Designing a minibinder against a Mucilaginibacter tetratricopeptide repeat protein

The target is a tetratricopeptide repeat protein from Mucilaginibacter, or possibly one domain of it. Its site is mostly helical, with strands and loops alongside, and mixes aromatic, aliphatic and charged side chains.

Target sequence: MSRFNFMQDEMIINQFAEATTLALDKFYIDAAKQFEEISQSYPEHELADDAMFNAGMCYFHLNSFEHAIAVFEEVIEKYPDAQIHEFEGGNSYGKTAAKCHYAILNSYLGLSKFEDAEAQLAKLNLYPDAYELSPLGEKFSYEELGNKALQSFKKFEI

Starting binder, 65 residues: MDFFFQFIILFNKILRQIEEESDEDSSEDEILEKVVKKLKEALDDDDEDLVDYLIQYVILQFKRR

The binder's first helix runs across the site, from target K99 and E132 past F60 and N106 to F156. Its second helix and the following loop lie near target K148, K155 and F156, and its third helix meets target P135 and F140.

All structures here, and all verdicts on binding, are computed rather than measured. Each candidate carries substitutions in the binder and is compared with the baseline, the best design so far.

1. Would the L10T candidate be predicted to bind less well than the baseline? Yes, far less well. Binder L10 rests against target S152 and F156, and with threonine the model finds no reliable placement for the binder. A shorter, more polar side chain probably cannot cover the phenylalanine ring as leucine does.

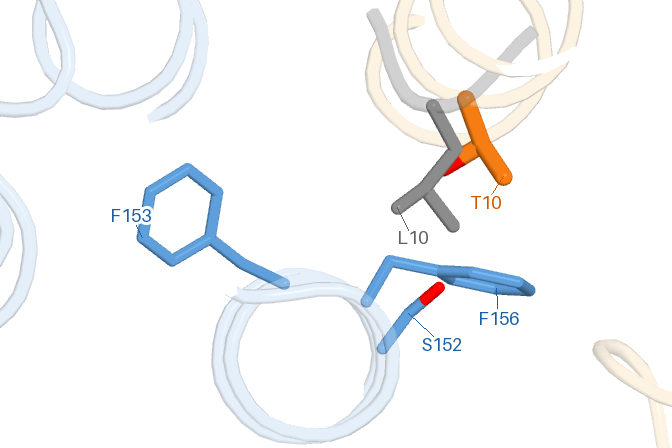
Binder L10T beside target S152, F153 and F156, with the old side chain gray, the new one orange and target residues blue, as in all the close-ups. Dashes in these pictures mark polar contacts in a single prediction; some don't hold up in repeat predictions, and the text doesn't count them.

2. Does A42R leave predicted binding intact? No, it impairs it severely. Binder A42, in the second helix, also lies against target F156, and the arginine candidate has no dependable bound structure. A long, charged side chain may suit this aromatic surface poorly, especially with target K155 nearby.

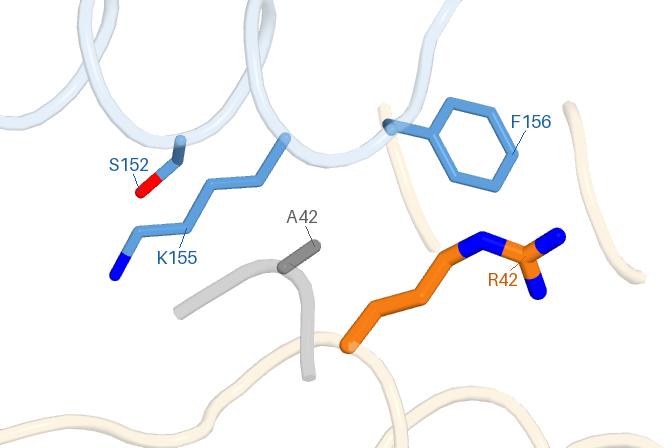
Binder A42R with target S152, K155 and F156.

3. Is any binding benefit expected from K38R? None. It is a predicted liability. Binder K38 leans on target F156, and with arginine the complex becomes uncertain. The charge is conserved, so the broader guanidinium group may be responsible, though no contacts are available to show it.

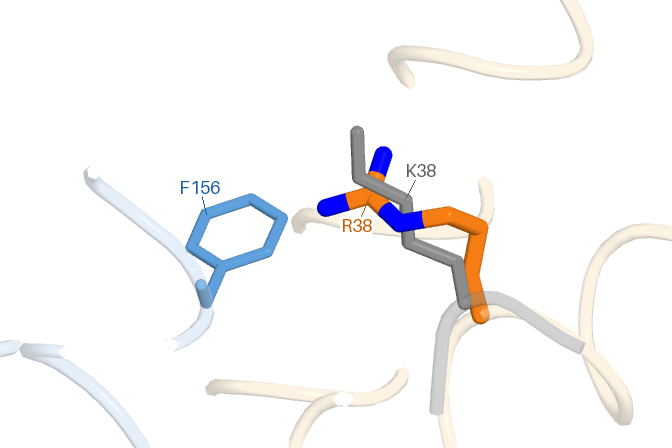
Binder K38R next to target F156.

4. Is modelled binding better after F5W, or not? Not better; it is about unchanged. Binder F5 sits among target M57, Y102, A103 and N106. Tryptophan keeps these neighbors and adds target F53, F60 and F72, while binder A42 gains a backbone hydrogen bond to target S152. However, binder D2 moves away from target K99 and E132, losing both a salt bridge and a like-charge encounter. The pocket evidently accepts a larger ring without rewarding it. The starting design remains the baseline.

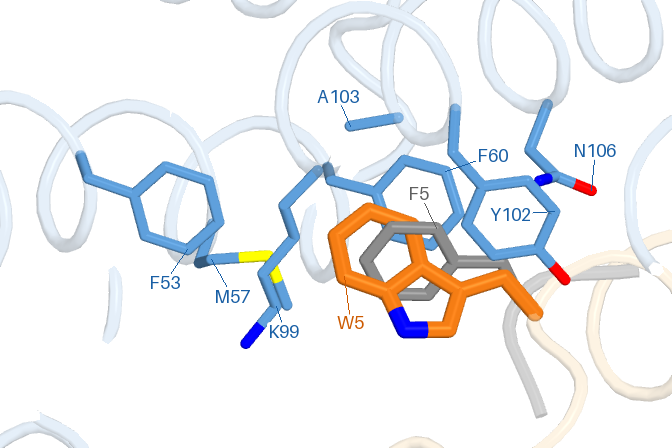
Binder F5W among target F53, M57, F60, Y102, A103 and N106.

5. True or false: with D2Q/A42N/Y53D, the binder is no longer predicted to bind as well as the baseline. True, it does less well, and its position on the target is uncertain. These substitutions remove the charge that pairs binder D2 with target K99, put a polar amide by target F156, and replace the tyrosine lying on target P135 with an acid. Their effects cannot be separated.

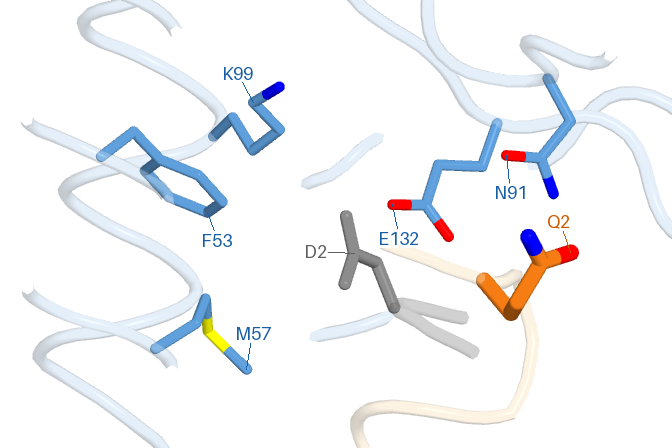
Binder D2Q with target F53, M57, N91, K99 and E132.

6. Would L10V/E41V/Y53N be expected to bind less well than the baseline? Yes, by a wide margin, with no trustworthy complex. Binder E41 only grazes target K155, whereas binder L10 and Y53 cover target F156 and P135. Shortening those two side chains is a plausible cause, although neither substitution is tested alone.

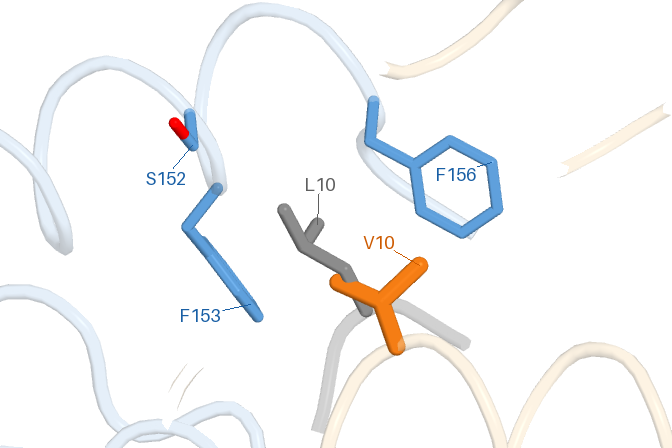
Binder L10V facing target S152, F153 and F156.

7. Does modelled binding survive A42E intact? No, it suffers greatly. Glutamate replaces the binder alanine that touches target F156, and the model cannot settle on a bound arrangement. Since arginine fares badly too, the inference is that this spot disfavors a long charged side chain of either sign, even with target K155 available as a partner.

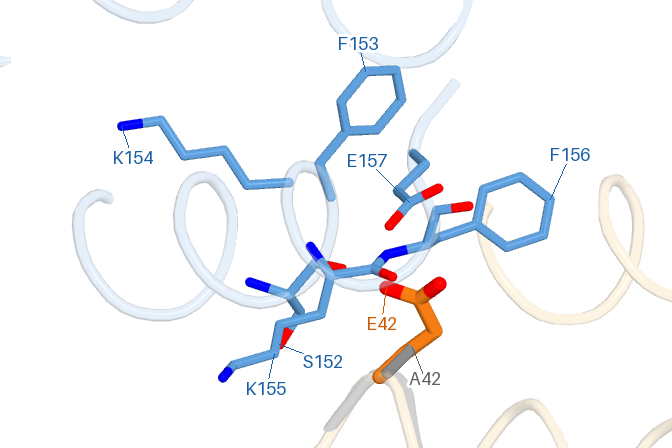
Binder A42E laid onto the earlier design's pose, beside target S152, K155 and F156.

8. Any predicted benefit from F5V/L10Q/D44T? None. The combination is a serious liability and yields no reliable complex. It shrinks the binder side chain beside target M57 and Y102, makes the one on target F156 polar, and removes the acid that pairs with target K155. Any of these could contribute, though every candidate so far that replaces binder L10 does far worse.

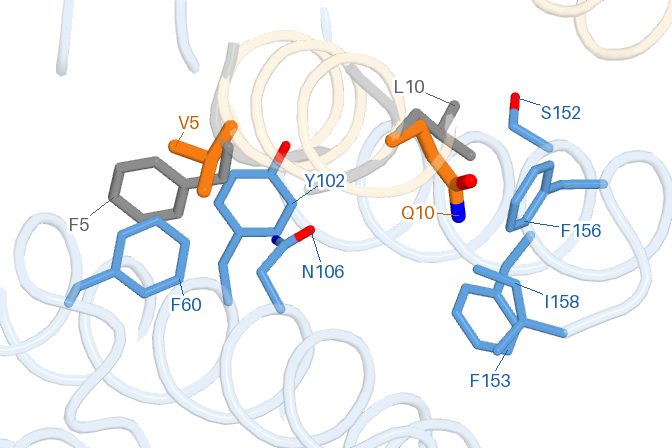
Binder F5V and L10Q laid onto the earlier design's pose, with target F60, Y102, N106, S152 and F156.

9. Is computed binding better after Q6F/K38S/E41Q, or not? Not. It is worse, and the binding mode is unclear. Binder Q6 hydrogen-bonds to target Y102, which a phenylalanine side chain cannot do. Serine at binder position 38 is probably too short to reach target F156, while position 41 hardly meets the target. The loss cannot be assigned to any one substitution.

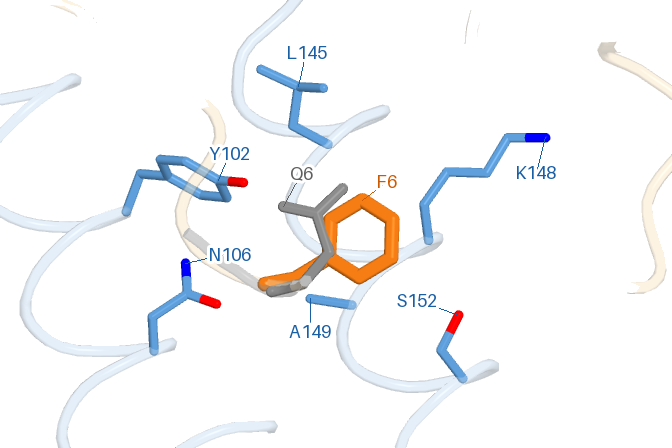
Binder Q6F among target Y102, N106, L145, K148, A149 and S152.

10. True or false: with E41Q alone, the binder is no longer expected to bind as well as the baseline. False; it does about as well. Glutamate and glutamine both merely brush target K155, and binder A42 slips off target F156 at no apparent cost. This suggests that the previous candidate's loss comes from Q6F, K38S or both. The baseline stays.

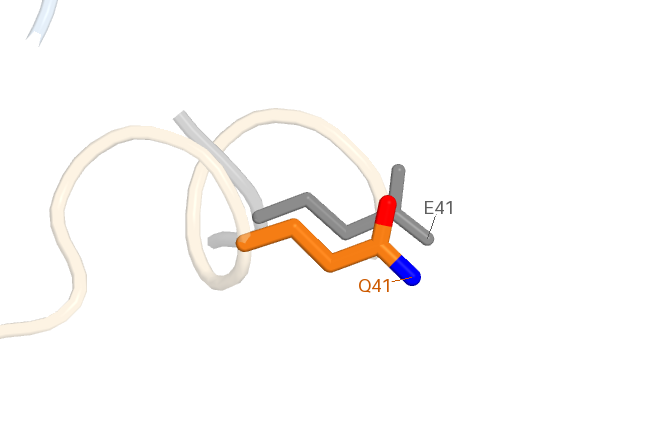
Binder E41Q, with no target residue close enough to be drawn.

11. Would the D2A candidate be predicted to bind less well than the baseline? No, it would bind far better. Binder D2 forms a salt bridge with target K99 but also sits close to the negative charge of target E132. Alanine gives up both interactions and nestles against target K99 and Y102. Binder F5 now reaches target F60, binder I9 reaches target N106, and binder A42 makes a backbone hydrogen bond to target S152, although binder D45 loses its salt bridge to target K148. A small neutral side chain probably relieves repulsion and lets the helix seat better. This candidate becomes the baseline.

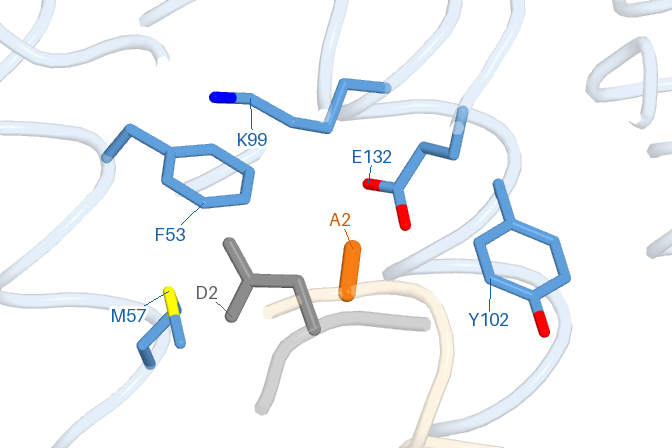
Binder D2A with target F53, M57, K99, Y102 and E132.

12. Does F5M leave predicted binding intact? Yes, and it improves it. Methionine keeps phenylalanine's contacts with target M57, F60, A103 and N106 and extends to target F72. Binder F3 also settles against target E132, and binder Q6 gains hydrogen bonds to target Y102 and the backbone of target L145. Tryptophan reached target F72 without benefit on the earlier baseline, so methionine's advantage may be a flexible fit that suits the neighboring residues. F5M is carried forward with D2A.

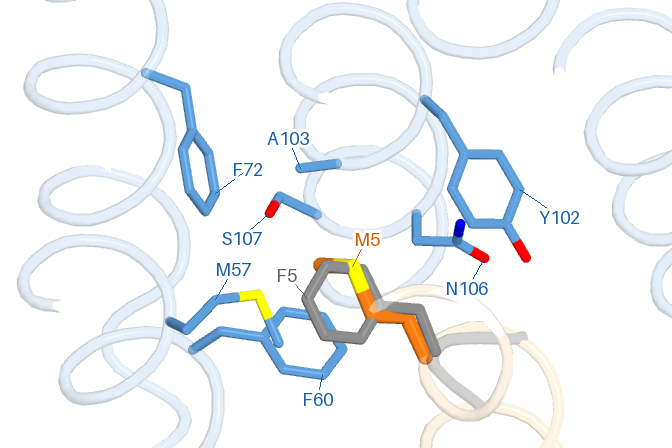
Binder F5M among target M57, F60, F72, Y102, A103 and N106.

13. Any binding benefit from I9V/A42I/V58L? Yes, a predicted benefit. Binder V9 keeps isoleucine's contacts with target F60, L109 and G110 but loses target F65. Binder A42 only skims target S152 and K155 in this baseline, whereas I42 presses against both, covers target F156 and makes a backbone hydrogen bond to target K155. Binder L10 loses touch with target S152, and binder position 58 has no lasting target contact before or after. Nonpolar bulk at position 42 is an attractive explanation, but no candidate isolates it. All three substitutions join the baseline.

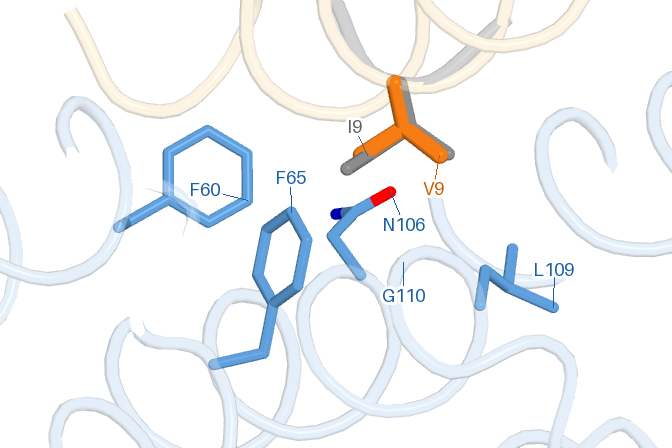
Binder I9V with target F60, F65, N106, L109 and G110.

14. Is modelled binding better after M1Q/Q6L/I8Y, or not? Not. It is worse. Binder M1 lies against target N91 and S134, while glutamine there scarcely touches the target. Binder L6 keeps the backbone hydrogen bond to target N106 and adds contact with target S152, but loses glutamine's bonds to target Y102 and the backbones of target L145 and A149. Binder Y8 stays on target F60 and adds a hydrogen bond to the backbone of target H61, while binder M5 withdraws from target F72. Losing the Q6 network may outweigh the gains, though the substitutions are not tested separately.

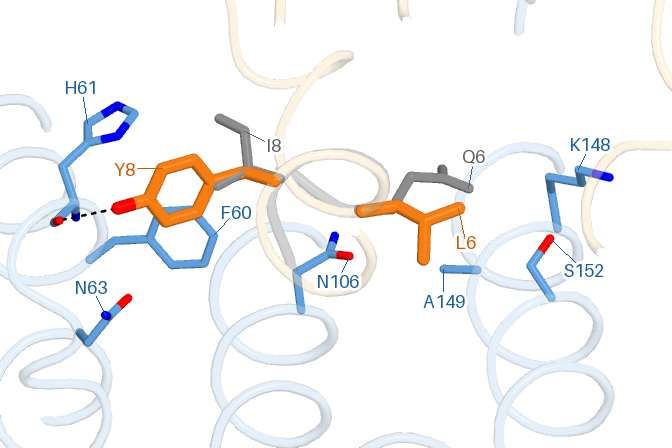
Binder Q6L and I8Y with target F60, H61, N106, K148, A149 and S152.

15. True or false: with V9T, the binder is no longer predicted to bind as well as the baseline. False; it does about as well. Of valine's neighbors, target F60, L109 and G110, threonine keeps only L109. Binder K13 gains a hydrogen bond to the backbone of that same target leucine, which may compensate. The baseline keeps valine.

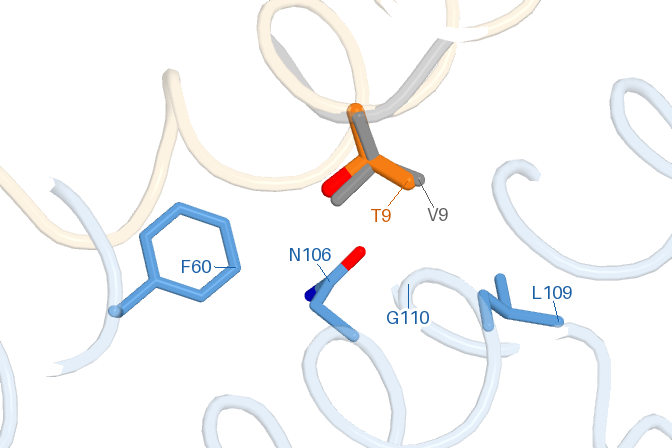
Binder V9T beside target F60, N106, L109 and G110.

16. Would F4N/K13M/D45N be expected to bind less well than the baseline? No, about as well. Binder N4 largely gives up phenylalanine's contact with target P135, which binder M1 and L50 now touch, L50 leaving target F140. Binder M13 stays on target F153 and F156 but lacks lysine's hydrogen bonds to target G110 and S112. Binder N45 loses the salt bridge to target K155. These interactions seem dispensable or compensated, and the baseline is unchanged.

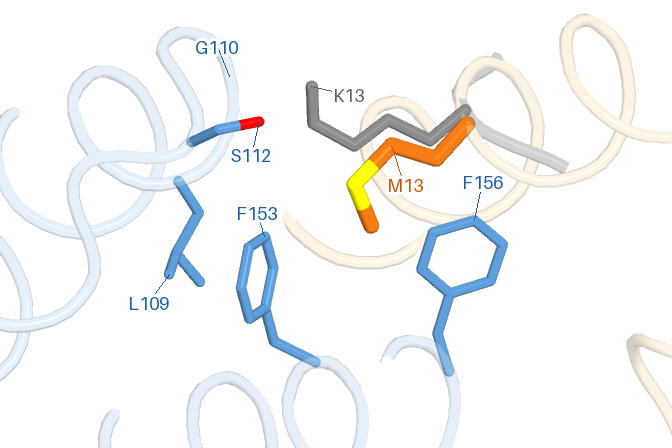
Binder K13M with target L109, G110, S112, F153 and F156.

The best design overall is candidate 13, which carries D2A/F5M/I9V/A42I/V58L. It is predicted to bind far better than the starting design, and its interface is modelled with confidence.

Final binder: MAFFMQFIVLFNKILRQIEEESDEDSSEDEILEKVVKKLKEILDDDDEDLVDYLIQYLILQFKRR

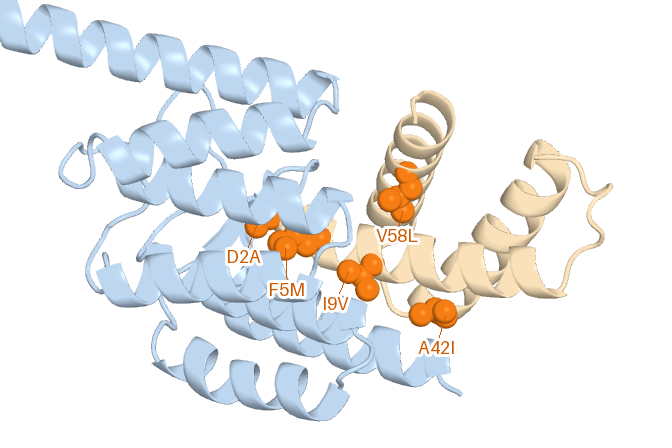
The final complex, with the target pale blue, the binder pale orange and the side chains that differ from the start as orange spheres.

The predictions favor an interface carried mainly by the binder's first helix. Position 2 does best with a small neutral side chain beside target K99 and E132, and position 5 with a flexible hydrophobic one reaching toward target F72. Binder F3 lies on target P135, F140 and L145, though it is never varied. Around target F156, the predictions favor leucine at position 10 and, on evidence from a combined change, isoleucine at 42. Glutamine at 6 appears worth keeping for its hydrogen bonds, also on combined evidence. Positions 4, 9, 13, 41 and 45 tolerate the replacements tried. The predictions argue against aspartate at 2, shorter or polar side chains at 10, charged ones at 42, and arginine at 38.